Designing a minibinder for a Niabella LytR/AlgR family response regulator

Target sequence: MTQTKMIRCVILDDEPLAVTLLKNYIEQTEGLAVMACGTKWQPLISYLEEGLADLVFMDIRMPEKTGMELMARFNRQNCFVITSAYPQYAVESYQYQVIDYLLKPISYDRFVKSIVKFRQWKALPQSVPVLYIKESGVQHPVREDEIVYIEGLRDYIRIYTVRRSFMVLTNLKDILQRLSQQQFMRIHRSYIVNLHKLEKIQAGSVVVGQKELPVGDTYRKAFLMRIQEAGGA

Starting binder sequence: MSEYEKILEKIKKEVRELVKPPEYNRPLLIGFILLFFEVKKLKREYPEHAEELQELIDLVRDLAEIVEAQMKANQ

The site on this transcription factor centres on a helix bearing Leu17, Ala18, Thr20, Leu21 and Tyr25. The target's polar Asn24, Glu27 and Gln28 lie at one end, and its loop residues Glu15, Ala85, Tyr86, Lys104 and Pro105 border the patch. The 75-residue binder lays helix 2 across the site, with Arg61 and Ala64 joining in from helix 3.

All structures and binding effects here are predictions and may be mistaken. Each variant is compared with the parent sequence, the best design up to that point. Mutations are always in the binder.

Problem: What do Arg26→Leu, Leu34→Phe and Phe36→Leu do in helix 2?

Solution: Predicted binding is much weaker. Leu26 cannot form arginine's hydrogen bond to target Asn24 or its salt bridge to Glu27. Phe34 lies against target Pro105, Ile106 and Ser107 instead of Leu21, and Leu36 loses target Glu15. The binder's Ile30, Ile33 and Phe37 also shed contacts, suggesting that the whole helix sits less snugly.

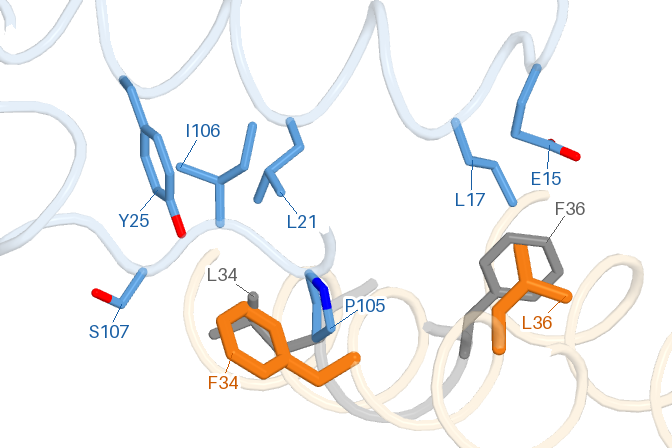
Leu34→Phe and Phe36→Leu, with old side chains gray, new ones orange, and target residues including Leu17, Leu21 and Pro105 blue. Only one of the repeated predictions is pictured each time, with dashes for its possible hydrogen bonds; the description keeps to bonds found in a majority of the models.

Problem: How does helix 2 take Leu29→Phe, Phe36→Leu and Arg44→Leu?

Solution: The variant comes out far behind in the prediction and cannot be placed reliably on the target. In the parent sequence, Arg44 hydrogen-bonds to the backbone of target Ala85. A leucine side chain cannot do this, which may be part of the cost.

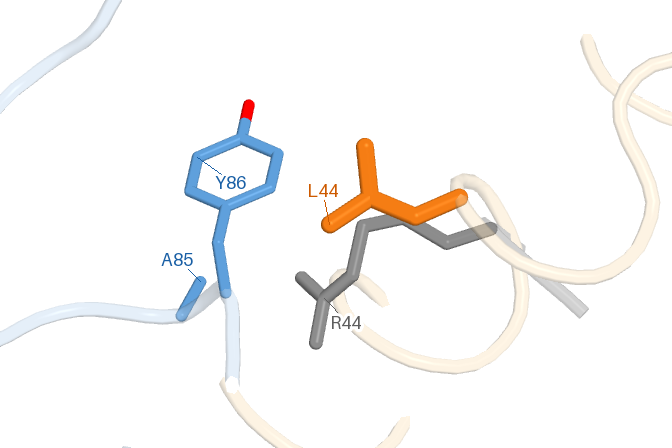
Arg44→Leu with target Ala85 and Tyr86.

Problem: What about Val19→Glu in helix 1, with Ile66→Glu and Glu68→Asp in helix 3?

Solution: This is a predicted gain, and the variant becomes the parent sequence. Positions 19 and 66 make no lasting contact with the target, and residue 68 only grazes target Thr20 before and after. The binder gains negative charge, but the contacts do not explain the improvement.

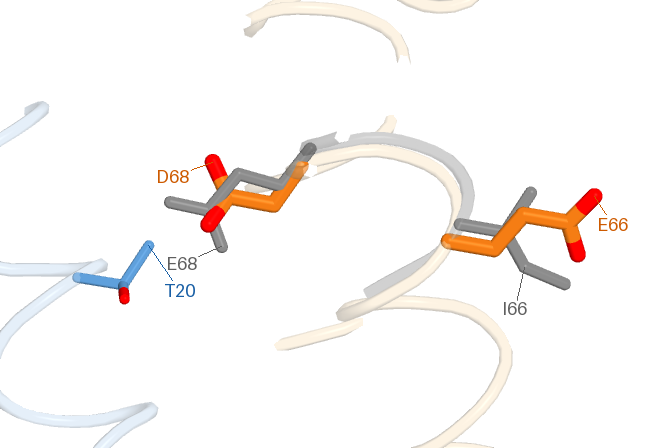
Glu68→Asp and Ile66→Glu with target Thr20.

Problem: What follows from Arg26→Leu, Leu34→Tyr and Asp68→Gln?

Solution: The predicted loss is large. Leu26 still rests on target Asn24 and Gln28, but without the hydrogen bond or salt bridge. Tyr34, like phenylalanine earlier, leaves target Leu21 for Pro105, Ile106 and Ser107, so a ring may not fit where leucine does. Gln68 stays at the fringe.

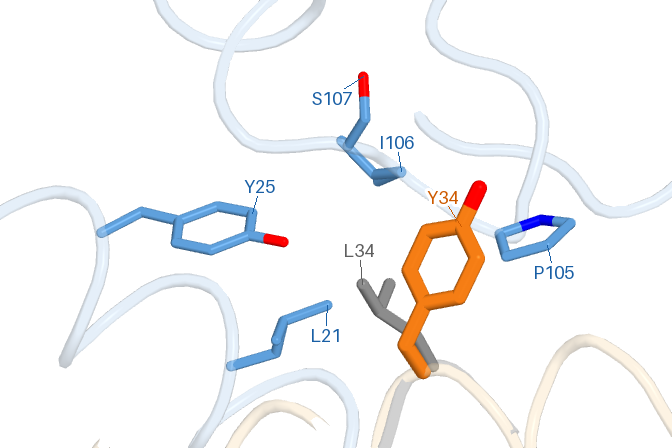
Leu34→Tyr with target Leu21, Pro105, Ile106 and Ser107.

Problem: How do Leu29→Gln and Ile30→Lys fare alongside Met71→Phe in helix 3?

Solution: The variant is expected to be a much weaker binder, and its position on the target is uncertain. In the parent sequence, Leu29 meets target Thr20, and Ile30 covers target Leu21 and Tyr25. Burying a charged lysine against those hydrophobic side chains is probably costly.

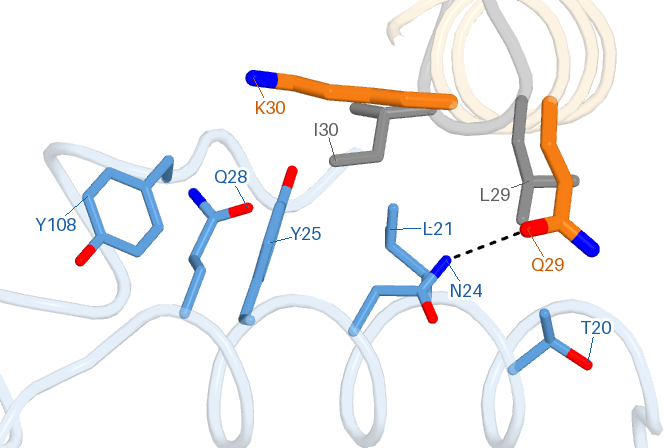
Ile30→Lys and Leu29→Gln with target Thr20, Leu21, Asn24 and Tyr25.

Problem: What happens with Arg26→Ala and Ile33→Leu in helix 2 and Glu65→Asp in helix 3?

Solution: Predicted binding is far weaker, and no dependable arrangement of the complex emerges. Alanine cannot replace the polar bonds of Arg26. Ile33 nestles among target Leu17, Thr20 and Leu21, where leucine's different branching might fit less well, though its effect cannot be separated from the others.

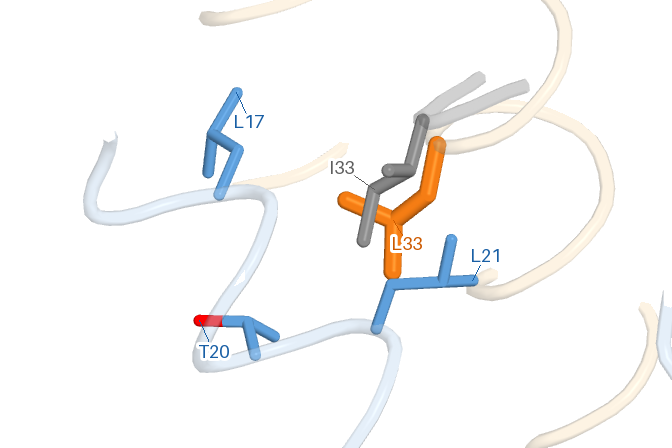
Ile33→Leu with target Leu17, Thr20 and Leu21.

Problem: What is the effect of Arg26→Lys, Leu29→Ile and Arg61→Lys?

Solution: The variant comes out behind in the prediction. Lys26 keeps the salt bridge to target Glu27 but loses the hydrogen bond to Asn24 and the contact with Gln28. Lys61 drops the salt bridge to target Glu15, and Ile29 only brushes target Thr20. The charges are unchanged, so arginine's reach and broad hydrogen-bonding tip may matter.

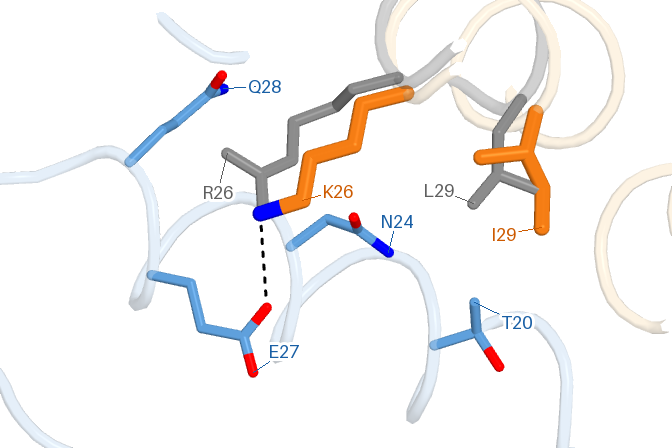
Arg26→Lys and Leu29→Ile with target Thr20, Asn24, Glu27 and Gln28.

Problem: Where do Arg26→Met, Arg44→Gln and Ala64→Ser leave the design?

Solution: They bring a predicted loss. Met26 retains only a contact with target Asn24, and Gln44 touches target Tyr86 without bonding to the Ala85 backbone. Ser64 meets target Leu17 as alanine does, making the missing arginine interactions the likelier cause.

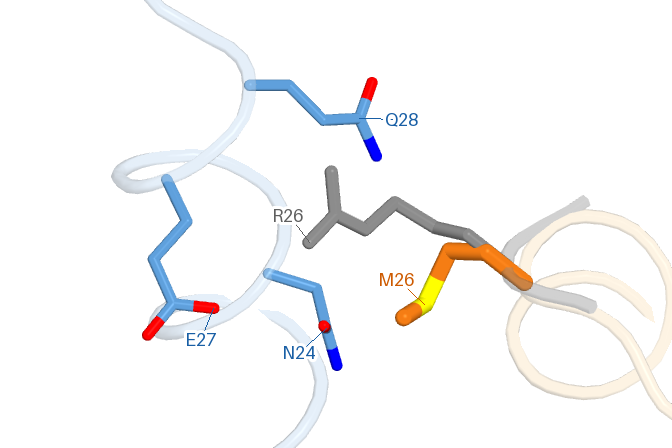
Arg26→Met with target Asn24, Glu27 and Gln28.

Problem: What comes of Leu34→Ala, Glu65→Lys and Asp68→Asn?

Solution: Predicted binding is much weaker. Ala34 no longer reaches target Leu21, probably leaving a gap in the hydrophobic packing. Positions 65 and 68 have little contact to lose, although their change in charge could also contribute.

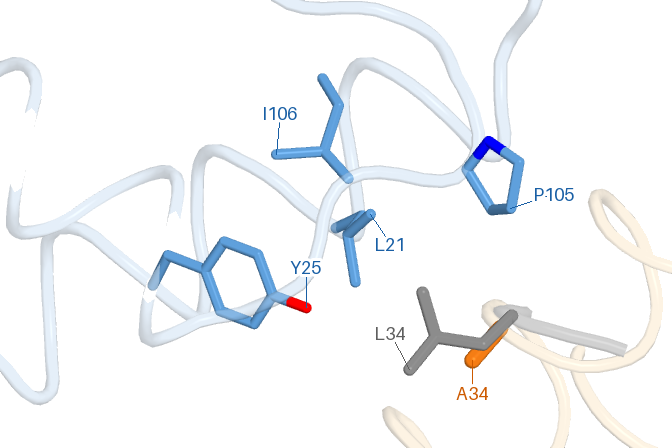
Leu34→Ala with target Leu21, Tyr25, Pro105 and Ile106.

Problem: How does the binder respond to Phe37→Leu and Lys40→Met in helix 2, plus Met71→Lys?

Solution: It falls far behind in the prediction. Phe37 spans target Glu15, Leu17, Ala18, Lys104 and Pro105, whereas the smaller Leu37 reaches only Pro105. Neutral Met40 gives up the salt bridge to target Glu15, and the binder's Arg44 loses its hydrogen bond. New bonds from Lys71 to target Asn24 and Glu27 apparently cannot compensate.

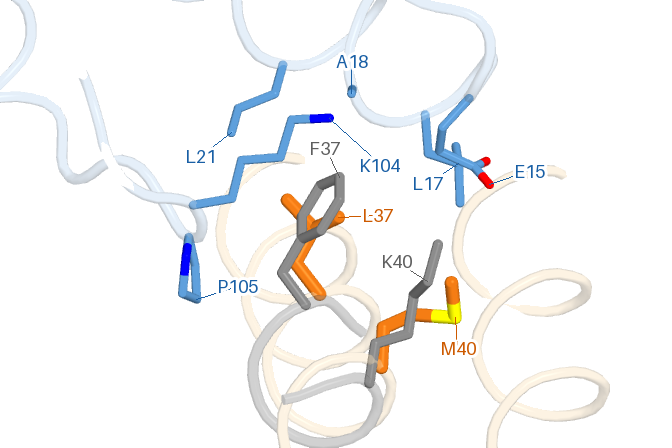
Phe37→Leu and Lys40→Met with target Glu15, Leu17, Ala18, Lys104 and Pro105.

Problem: What if helix 2 carries Ile30→Leu, Ile33→Arg and Arg44→Leu?

Solution: A large predicted loss results, with no trustworthy placement of the binder. Arg33 puts a long, charged side chain where isoleucine covers target Leu17 and Leu21, a likely mismatch. Leu44 also lacks the group that bonds to target Ala85.

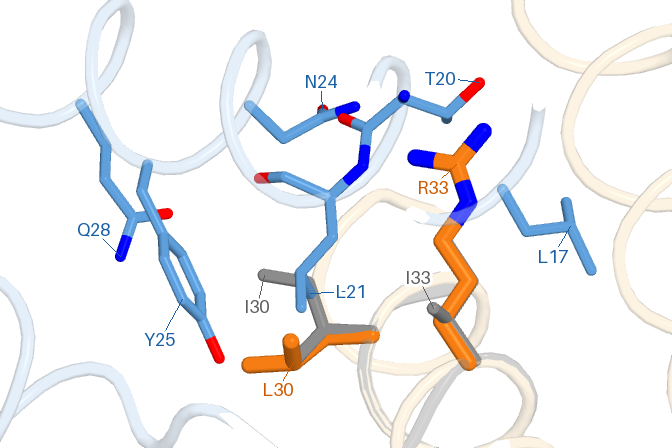
Ile30→Leu and Ile33→Arg, overlaid on the parent structure, with target Leu17, Thr20, Leu21 and Tyr25.

Problem: What do Phe36→His, Ala64→Gly and Glu65→Gln change?

Solution: The variant is expected to be a weaker binder. His36 keeps target Leu17 but loses Glu15, while Gly64 lacks the methyl group that rests on that leucine. Residue 65 remains marginal. Thinner packing may be responsible, and glycine may also loosen helix 3.

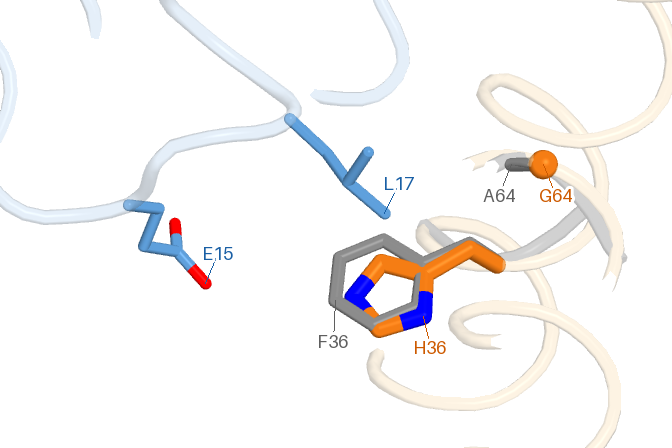
Phe36→His and Ala64→Gly with target Glu15 and Leu17.

Problem: How do the neighbouring mutations Phe36→Met, Phe37→Leu and Glu38→Gln play out?

Solution: The predicted loss is large. Met36 preserves the contacts with target Glu15 and Leu17, and residue 38 still skims target Pro105. Leu37 again holds only target Pro105, which points to the missing ring at 37 as the likeliest cause.

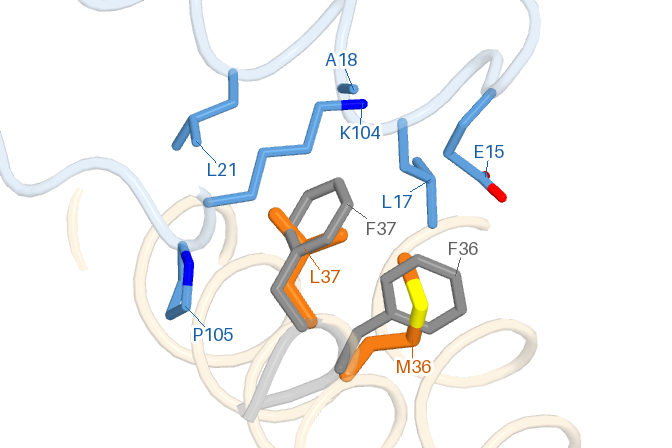
Phe37→Leu and Phe36→Met with target Glu15, Leu17, Ala18, Lys104 and Pro105.

Problem: What results from Ile30→Leu, Glu38→Met and Arg44→Glu?

Solution: Predicted binding is weaker. Leu30 keeps target Leu21 and Tyr25 and adds Asn24, while Met38 stays peripheral. Glu44 reverses a charge and trades the hydrogen bond to the target's Ala85 backbone for one to Tyr86. That may be a poor exchange, but the contacts give no clear explanation.

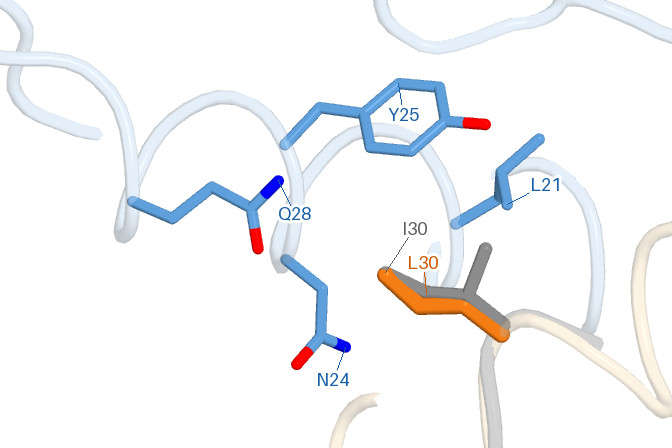
Ile30→Leu with target Leu21, Asn24, Tyr25 and Gln28.

Problem: How does a variant with Arg26→His, Leu29→Asn and Glu65→Leu compare?

Solution: It comes out far behind in the prediction. The shorter His26 loses hold of target Asn24, Glu27 and Gln28, and Asn29 loses target Thr20. Leu65 now settles against target Leu17, but this added hydrophobic contact seems too little to offset the losses.

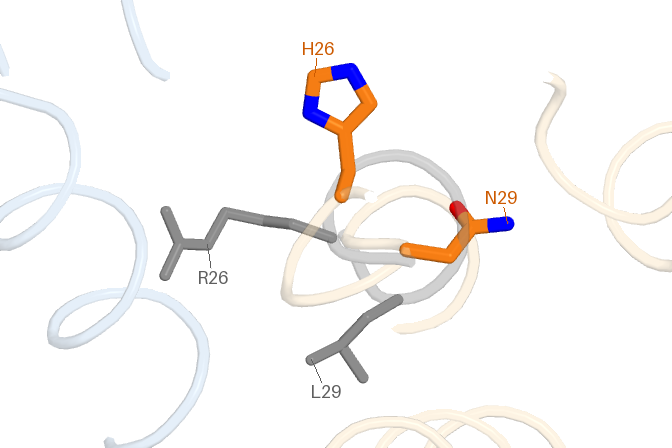
Arg26→His and Leu29→Asn, with the parent binder overlaid on the variant's position and no target residue near enough to draw.

Problem: What about Pro21→Gln and Glu23→Phe in the binder loop before helix 2, with Glu38→Ser?

Solution: The variant comes out ahead in the prediction and becomes the parent sequence. Neither loop position steadily engages the target before or after, and Ser38, like glutamate, only grazes target Pro105. A change in loop shape or charge might help, but direct contacts do not account for the gain.

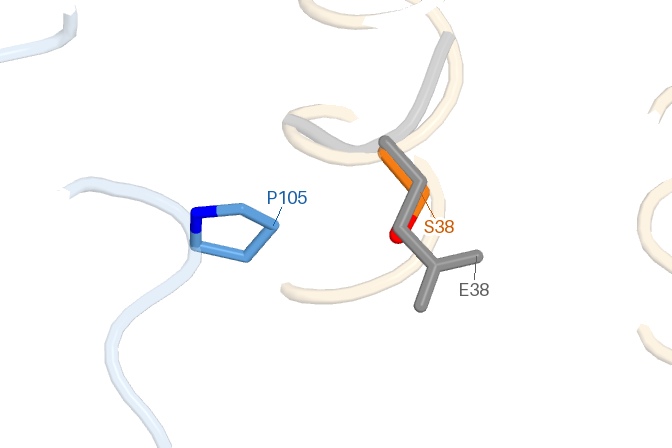
Glu38→Ser with target Pro105.

Problem: What do Ile30→Ala, Leu34→Ile and Phe36→Arg do together?

Solution: Predicted binding is much weaker, and how the variant sits on the target is unresolved. Ala30 offers less surface to target Leu21 and Tyr25, Ile34 reshapes another partner of that leucine, and Arg36 brings a charge beside target Leu17. Any of these could disturb the packing.

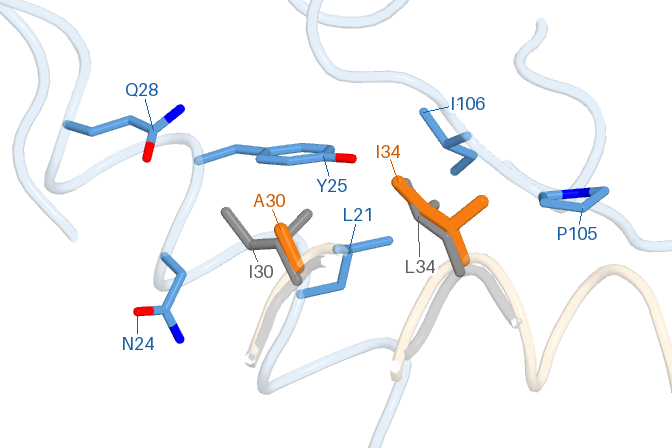
Leu34→Ile and Ile30→Ala, overlaid on the parent structure, with target Leu21, Asn24, Tyr25 and Pro105.

The best design overall carries Val19→Glu, Pro21→Gln, Glu23→Phe, Glu38→Ser, Ile66→Glu and Glu68→Asp. It comes out far ahead of the start in the prediction, with a confidently modelled interface.

Final binder sequence: MSEYEKILEKIKKEVRELEKQPFYNRPLLIGFILLFFSVKKLKREYPEHAEELQELIDLVRDLAEEVDAQMKANQ

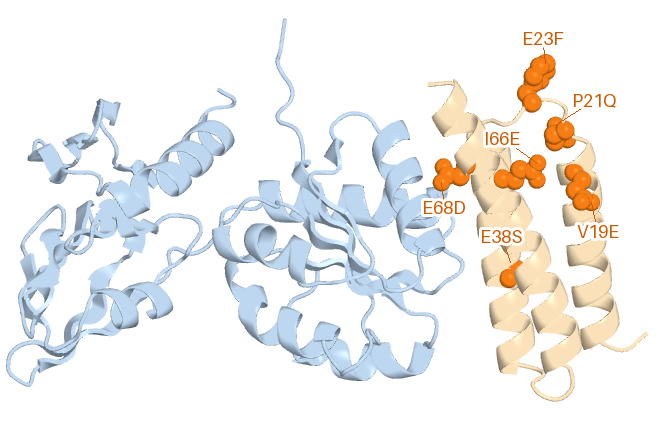
The final complex, with the target pale blue, the binder pale orange and the side chains that differ from the start as orange spheres.

The predictions favor a hydrophobic stripe on helix 2, with Ile30, Ile33 and Leu34 around target Leu21, Phe36 on target Leu17, and the ring of Phe37 reaching from the target helix to Lys104 and Pro105. They favor long, positive side chains at the ends of that stripe: Arg26 for target Asn24 and Glu27, Lys40 for target Glu15, and Arg44 for the target's Ala85 backbone and Tyr86. From helix 3, Arg61 and the small Ala64 help cover target Leu17, although Arg61's initial salt bridge is absent from the final model.

The changes to avoid, going by the predictions, are charges or very small side chains within the stripe, rings at 34, leucine at 37 and replacement of the flanking arginines. Because the mutations come in groups, these preferences are inferences. Both predicted gains leave the main interface residues intact and alter only positions at the edge of the site or away from it.